The target is the ribosomal processing cysteine protease Prp from Bacillaceae, possibly a single domain of it.

Target sequence: MTKITIERIKDGRIGSFKISGHAFFSDYGTDIVCAGISAVSVGTVNALEAICHIDSEINTVIDEKKGFLKYQLPVDLNDDDMQKAQLILEAMIVSLQTIAASYGDYVTINE

Starting antibody Fv, with heavy (HC) and light (LC) chains each numbered sequentially: VH: QVQLVQSGAEVKKPGASVKVSCKGSGYTFSNPYYHWVRQAPGQRLEWIGEIETGRGDSKYNQKFKGRVTLTVDISASTAYMELSSLRSEDTAVYYCARTRFFFGLVIWGQGTLVTVSS VL: DVVMTQSPLSLPVTPGEPASISCRSSQSYENKDASKPANWYLQKPGQSPQLLIYGLEKEASGVPDRFSGSGSGTDFTLKISRVEAEDVGVYYCMQKLNGKKTFGQGTKVEIK

Structure prediction before any mutation:
Amino acid sequence: MTKITIERIKDGRIGSFKISGHAFFSDYGTDIVCAGISAVSVGTVNALEAICHIDSEINTVIDEKKGFLKYQLPVDLNDDDMQKAQLILEAMIVSLQTIAASYGDYVTINE
Amino acid sequence: QVQLVQSGAEVKKPGASVKVSCKGSGYTFSNPYYHWVRQAPGQRLEWIGEIETGRGDSKYNQKFKGRVTLTVDISASTAYMELSSLRSEDTAVYYCARTRFFFGLVIWGQGTLVTVSS
Amino acid sequence: DVVMTQSPLSLPVTPGEPASISCRSSQSYENKDASKPANWYLQKPGQSPQLLIYGLEKEASGVPDRFSGSGSGTDFTLKISRVEAEDVGVYYCMQKLNGKKTFGQGTKVEIK
């Protein structure tokens, strides 16, 4: 079971997210749920780097053996990049919720 | 697992062009960039540039601007580096490389020797 | 443009002894996107480079515990707690700054 945790700061903005119980490093071409979660989550981290100029090496922690990814959004982004980052992260949450709505036995999302 | 296989060695004359290919295989959710790095005999590694596979956005080391073109053929899973107006100092091993997830340059091709001589 | 300067350029070692390689970046401290992470690569004889350390201190997959990275500001260090014969090769630091990747000169580690 894949567990997704979204952490928001006091004003409601997304500060970080975590995905655990997930095989990010396997060849899961036939497991549609794992492939979908990987595409959405990894694609979002890449979008934050390409669009918001956030270095993913610094802000992402991966533990290959535990199947774990944690993303920490920097607190010192300028207002324009922060606004873009929040939209990108909210879109990620909607996409992950869409997967969880169809595959709730395999995926949970805690906000 | 993920592999990058480059085209074979090339011998060119000054003023010519060379196009090196880099074919990827093995599936992964890696960073969508191909990077190119070269190493002249006995010299340091030198970053040439990068290209994003989906949008075709590229960045070049200014040393090569105007002489290097990076392209990607998505359907063939192949990146290309073309270097024009070759000089003898362009003699080097040329590498393609990619990240695995958010690690640095983990996946490297085997290298392609380009020799520029009269 | 950023210049990365390594020291020493040649490092003869005895197996079992520690080794340390320094790297200094010419980057401007006031660039906020320059988070000052450095990566370390090892190029063994006749091979493509391999990643050892990324994000300043994080070990790449499969890298032995004897390798560690550290640093602050513009100064970075790679340490090998006990050198083994398989550790010979050329070590490069690298920094990404303003979208460009810049490698140091390399440090050749060889057995005495």
């Amino acid at each position: 079971m894949t567990k997704i945790t979204i952490e928001r700061i006091k004003d409601g903005r997304i500060g970080s997210f975590k995905i655990s119980g997930h095989a990010f490093f396997s060849d899961y071409g036939t497991d549609i749920v794992c492939a979908g979660i990987s595409a959405v989550s990894v694609g979002t981290v890449n979008a934050l780097e390409a669009i918001c100029h956030i270095d993913s090496e610094i802000n992402t922690v991966i533990d290959e053996k535990k199947g774990f990814l944690k993303y920490q959004l920097p607190v010192d982004l300028n207002d324009d990049d922060m606004q873009k980052a929040q939209l990108i992260l909210e879109a990620m949450i909607v996409s992950l919720q869409t997967i969880a709505a169809s595959y709730g036995d395999y995926v949970t999302i805690n906000e | 697992q993920v592999q990058l296989v480059q085209s074979g060695a090339e011998v060119k004359k000054p003023g010519a062009s060379v196009k090196v290919s880099c074919k990827g295989s093995g599936y992964t959710f890696s960073n969508p960039y191909y990077h190119w790095v070269r190493q002249a005999p006995g010299q340091r590694l030198e970053w040439i540039g990068e290209i994003e596979t989906g949008r075709g956005d590229s960045k070049y080391n200014q040393k090569f601007k105007g002489r290097v073109t990076l392209t990607v053929d998505i359907s063939a899973s192949t990146a290309y580096m073309e270097l024009s107006s070759l000089r003898s100092e362009d003699t080097a091993v040329y590498y393609c490389a990619r990240t695995r997830f958010f690690f640095g340059l983990v996946i490297w091709g085997q290298g392609t020797l380009v020799t520029v001589s009269s | 443009d950023v210049v990365m300067t390594q020291s020493p350029l040649s490092l003869p070692v005895t197996p079992g002894e520690p080794a340390s390689i320094s790297c200094r970046s010419s980057q401007s401290y006031e660039n906020k996107d320059a988070s000052k992470p450095a990566n370390w690569y090892l190029q063994k004889p006749g091979q493509s480079p391999q990643l050892l350390i990324y994000g300043l201190e994080k070990e790449a997959s499969g890298v032995p515990d004897r390798f560690s990275g550290s640093g602050s500001g513009t100064d970075f260090t790679l340490k090998i707690s006990r050198v083994e014969a398989e550790d010979v090769g050329v070590y490069y630091c690298m920094q990404k700054l303003n979208g460009k990747k810049t490698f140091g000169q390399g440090t050749k580690v060889e057995i005495k």

All structures and binding effects below are computed predictions that only experiments could confirm.

## Mutant 1: HC P32S

HC Pro32, in CDR-H1, rested against target Asn46. The prediction was that P32S may render the binder less potent at binding than the starting design. No reliable pose emerged to explain why, though proline's rigid ring may have helped shape the loop. Proline stayed.

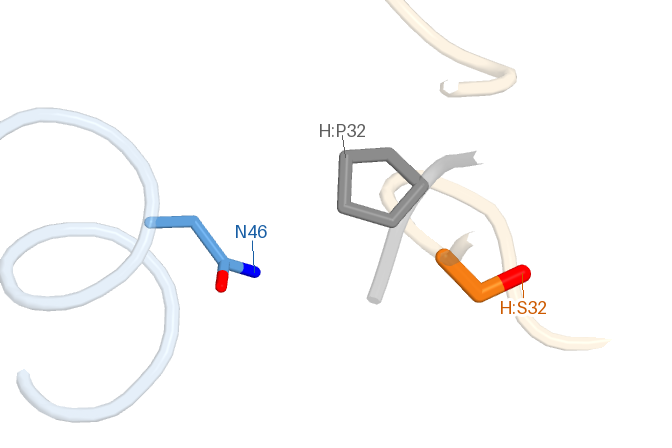
HC P32S beside target Asn46, with the old side chain in gray, the new one in orange and the target in blue. Throughout, dashed lines are the polar contacts of just the one model drawn; the text counts only contacts that most of the models share.

## Mutant 2: HC F29K+D57R

HC Phe29, in CDR-H1, lay against target Ser38, Ala39 and Val42, while HC Asp57, in CDR-H2, had no lasting contact. Introducing F29K+D57R increased the predicted affinity, and both mutations were carried forward.

HC Lys29 still touched target Ser38 and hydrogen-bonded to the target backbone at Phe24 and Ser26, as HC Arg57 did at Ala50. The pose shifted, pairing HC Arg100 with target Asp27 and parting LC Lys96 from target Glu49. Long hydrogen-bond donors probably suited the exposed backbone carbonyls, but neither mutation could be credited alone.

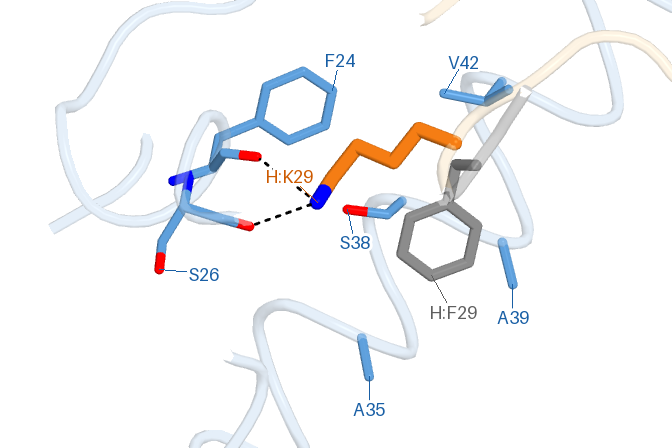
HC F29K with target Phe24, Ser26, Ser38, Ala39 and Val42.

## Mutant 3: HC Y27R

HC Tyr27, in CDR-H1, leaned on target Ser38. With Y27R, the modelled association was strongly disfavored relative to the best design so far. Arginine only grazed target Tyr28, and nearby HC Lys29 and Ser30 each lost a hydrogen bond. The aromatic ring, which was retained, may have seated this whole stretch of loop.

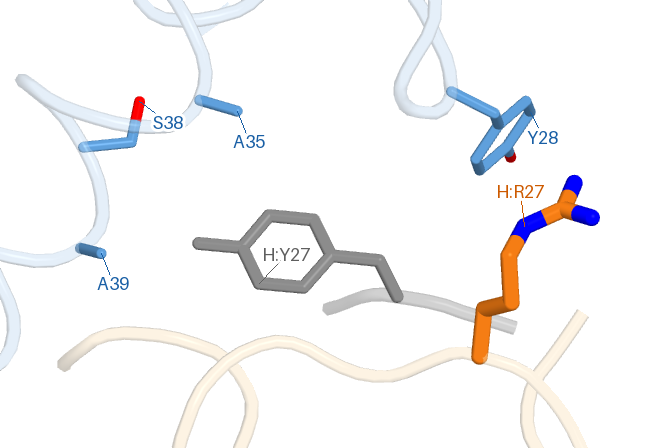
HC Y27R with target Tyr28, Ala35, Ser38 and Ala39.

## Mutant 4: HC P32Y

P32Y put a large aromatic residue in place of the proline touching target Asn46. It was predicted to make the binder far less potent at binding, and gave no dependable structure. Since both serine and tyrosine fell short, proline's compact shape or backbone restraint probably mattered.

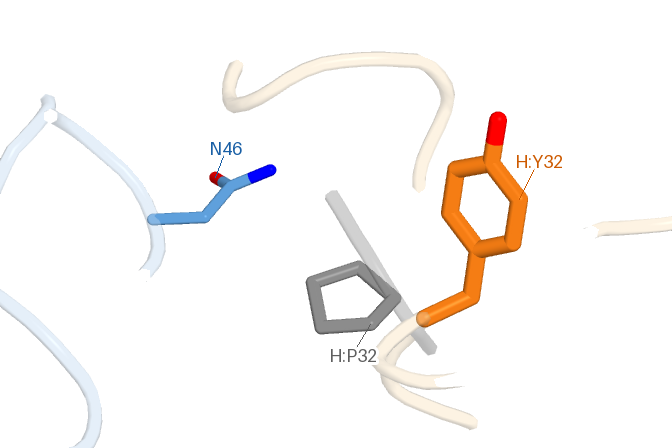
HC P32Y beside target Asn46.

## Mutant 5: HC R100L

HC Arg100, in CDR-H3, formed salt bridges with target Asp27 and Glu64 and a hydrogen bond to the backbone of target Phe25. Introducing R100L sharply decreased the computed affinity, so arginine stayed. The new pose was uncertain, but leucine's side chain can make none of those polar bonds, a plausible cause of the drop.

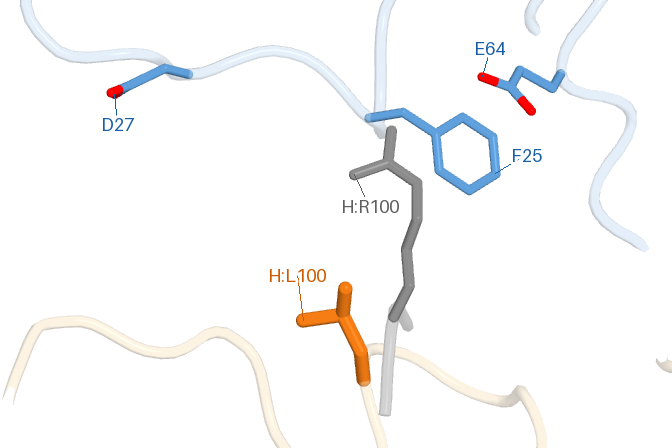
HC R100L with target Phe25, Asp27 and Glu64.

## Mutant 6: LC S61Y

LC Ser61, in CDR-L2, only brushed target Glu64. For the binder carrying S61Y, association was predicted to be much less favorable, and the mutation was dropped. Tyrosine made the same marginal contact, so nothing local explained the result. Elsewhere, HC Arg100 lost target Asp27 and HC Phe101 lost target Leu69, suggesting that the extra bulk disturbed the fit indirectly.

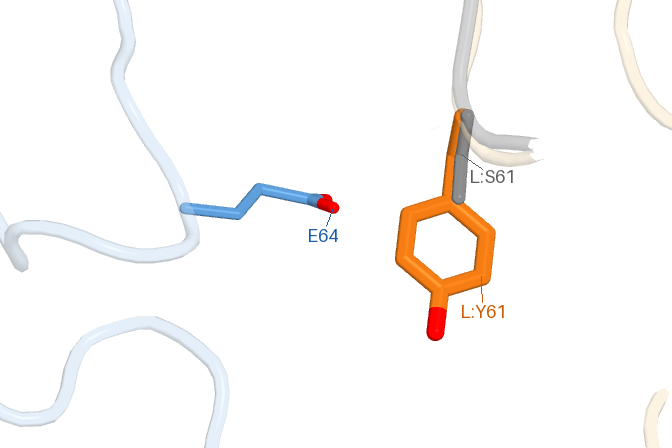
LC S61Y near target Glu64, with the old binder laid onto the new pose.

## Mutant 7: HC S30T

HC Ser30, in CDR-H1, hydrogen-bonded through its backbone to target Asn46. Modelling indicated that S30T may leave the binder less potent at binding than the best design so far. Threonine scarcely reached that asparagine, and HC Arg100 lost its bonds to target Phe25 and Asp27. The branched side chain perhaps altered the loop's preferred shape, and serine was kept.

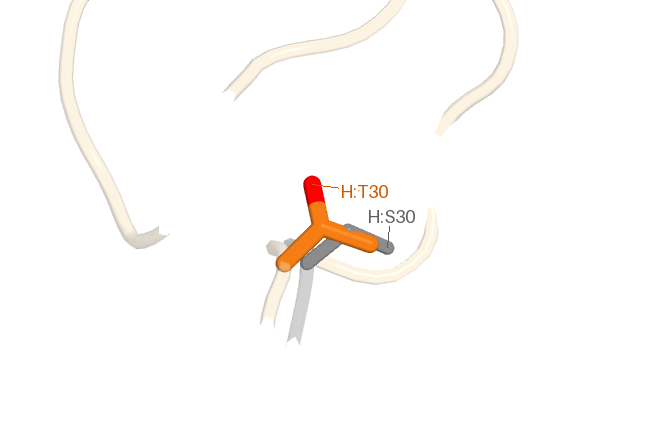
HC S30T, with no target residue near enough to be drawn.

## Mutant 8: HC F102M

HC Phe102, in CDR-H3, nestled among target Val42, Val45, Asn46, Ser56, Thr60, Ile62 and Leu69. Introducing F102M greatly lowered the expected affinity, and it was set aside. The mutant could not be placed with confidence, but hydrophobicity alone seemed insufficient to replace the flat, rigid ring.

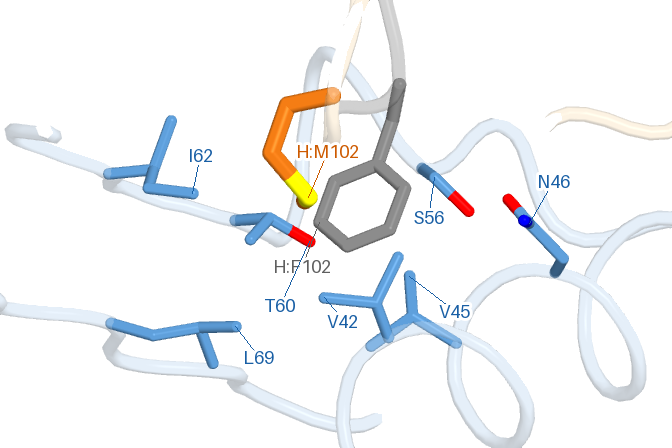
HC F102M among target Val42, Val45, Thr60, Ile62 and Leu69.

## Mutant 9: LC K58F

LC Lys58, in CDR-L2, formed a salt bridge with target Asp63. With K58F, the predicted association was favored over the best design so far, and the mutation was adopted.

Phenylalanine lay against the same aspartate. LC Tyr54 gained contact with target Ile62 and HC Arg55 with target Ala50, although HC Lys29 lost its bond to target Phe24. Exposed salt bridges often contribute little because water competes for both charges, so the added packing may have outweighed the loss.

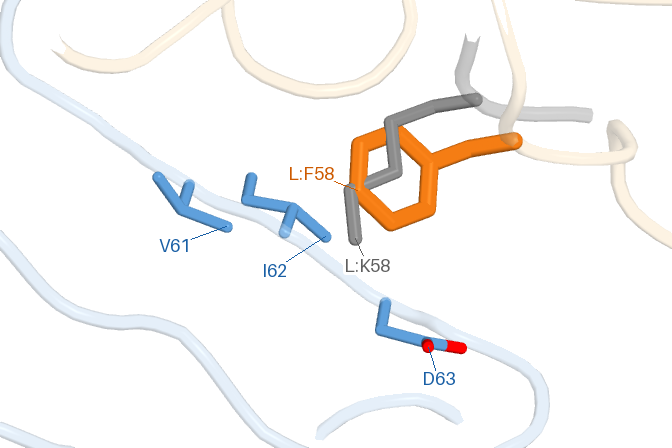
LC K58F with target Val61, Ile62 and Asp63.

## Mutant 10: HC F102T

HC Phe102 now touched target Val42, Val45, Ser56, Thr60 and Ile62. F102T was computed to make binding less potent and was not kept. The pose shifted, and threonine met target Glu64 instead of that largely nonpolar patch. As with methionine, losing the ring was the likely cost, perhaps softened here by new contacts such as LC Pro37 with target Ile58.

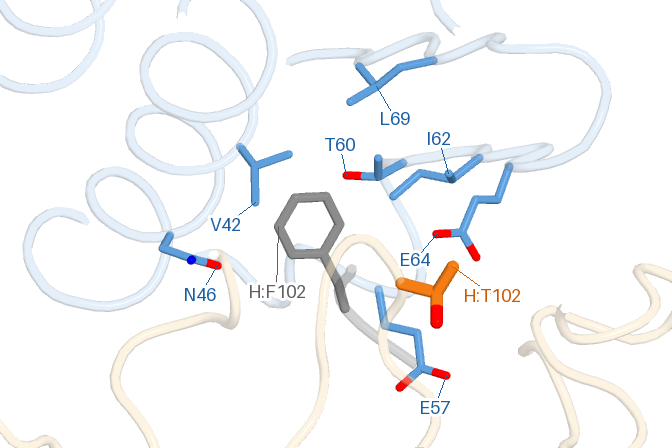
HC F102T with target Val42, Thr60, Ile62 and Glu64.

## Mutant 11: HC F101S

HC Phe101, in CDR-H3, contacted target Phe24, Phe25, Val42, Ile62, Glu64 and Leu69. Introducing F101S caused a large fall in predicted affinity. Of those partners, serine held only target Phe25. A small polar side chain probably could not cover this hydrophobic surface, and phenylalanine remained.

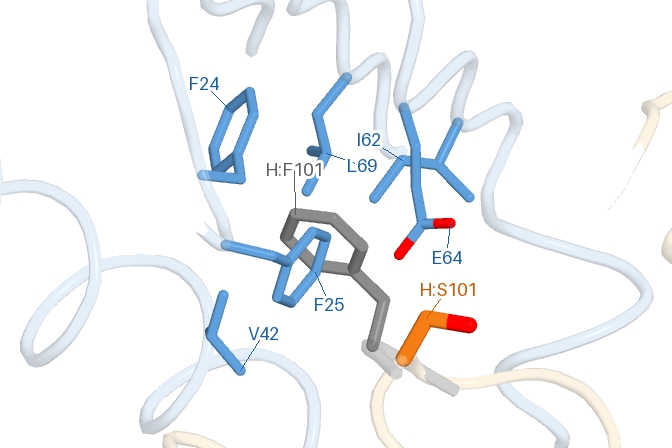
HC F101S with target Phe24, Phe25, Val42, Ile62, Glu64 and Leu69.

## Mutant 12: HC F103R

HC Phe103, in CDR-H3, sat against target Glu57 and Ile62. For the binder carrying F103R, the modelled association was more favorable, making it the best design so far.

Arginine formed a salt bridge with target Glu64, while HC Arg100 gave up that partner and its bond to target Phe25. HC Lys29 regained target Phe24, HC Asn31 bonded to target Ser56, and HC Phe102 reached target Leu69. A positive charge likely suited these acidic surroundings better than a third consecutive ring.

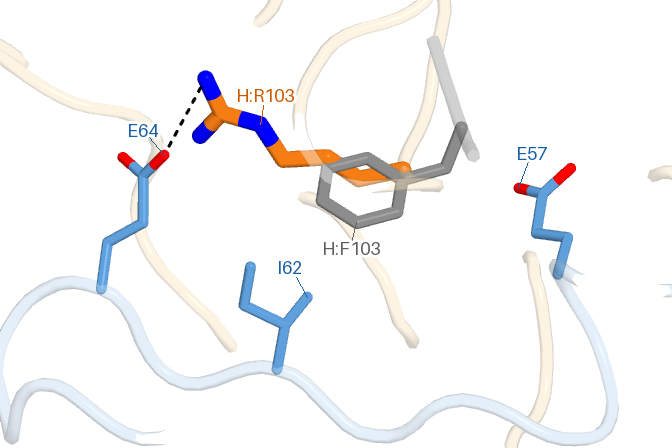
HC F103R with target Glu57, Ile62 and Glu64.

## Mutant 13: LC D33G

LC Asp33, in CDR-L1, pressed against target Ile58. The computation suggested that D33G may render the binder far less potent at binding, so aspartate stayed. Glycine hardly touched the isoleucine, LC Lys32 lost its salt bridge to target Asp76, and LC Ala34 left target Gln72. Removing the side chain may have loosened the whole loop.

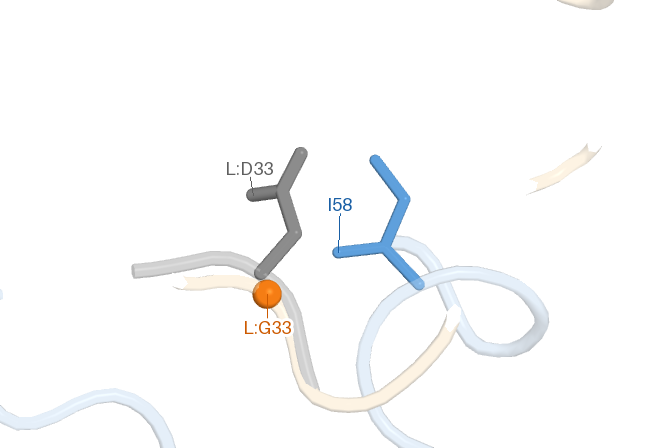
LC D33G beside target Ile58.

## Mutant 14: HC R55D

HC Arg55, in CDR-H2, lay on target Ala50 and hydrogen-bonded to its backbone. Introducing R55D steeply decreased the predicted affinity, and it was rejected. Aspartate merely skimmed target His53, and HC Lys29 and Ser30 lost their hydrogen bonds to the target. The short, negative side chain presumably lacked both the reach and the donor groups needed here.

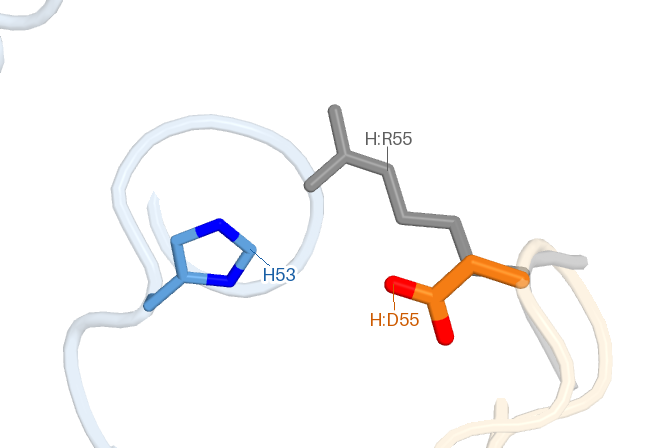
HC R55D near target His53, with the old binder laid onto the new pose.

## The resulting design

The best design overall was mutant 12, carrying HC F29K+D57R+F103R and LC K58F. It was predicted to bind far better than the start, with a confidently modelled interface.

Final sequence: VH: QVQLVQSGAEVKKPGASVKVSCKGSGYTKSNPYYHWVRQAPGQRLEWIGEIETGRGRSKYNQKFKGRVTLTVDISASTAYMELSSLRSEDTAVYYCARTRFFRGLVIWGQGTLVTVSS VL: DVVMTQSPLSLPVTPGEPASISCRSSQSYENKDASKPANWYLQKPGQSPQLLIYGLEFEASGVPDRFSGSGSGTDFTLKISRVEAEDVGVYYCMQKLNGKKTFGQGTKVEIK

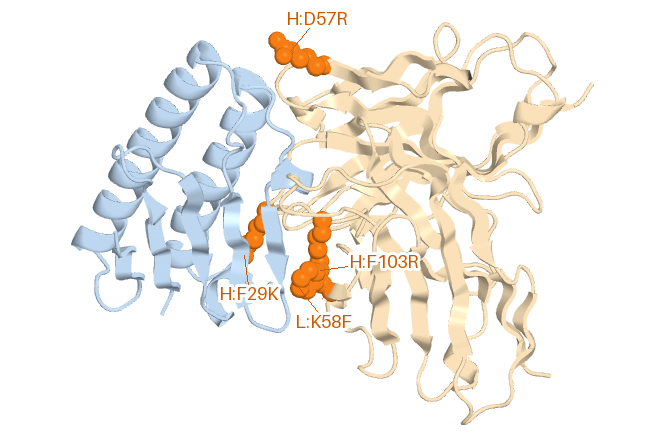
The final complex, with the target in pale blue, the binder in pale orange and the side chains that differ from the start as orange spheres.

## What this target wants

The predictions favored aromatic rings at HC 101 and 102, covering target Phe25, Val42, Val45, Ile62 and Leu69. Beside that core they favored arginines at HC 100 and 103, paired with target Asp27 and Glu64. Long donors reached the target backbone from HC Arg55 and Lys29, though the lysine was tested only together with HC Arg57, which had no steady contact in the final complex. In the light chain, phenylalanine was preferred to lysine at LC 58, and LC Asp33 was worth keeping against target Ile58.

The predictions argued against replacing the core rings, removing or reversing the charge at HC 100 or 55, adding bulk at LC 61, or placing glycine at LC 33. They also favored leaving HC Tyr27, Ser30 and Pro32 alone, in a loop where even one added methyl group carried a cost.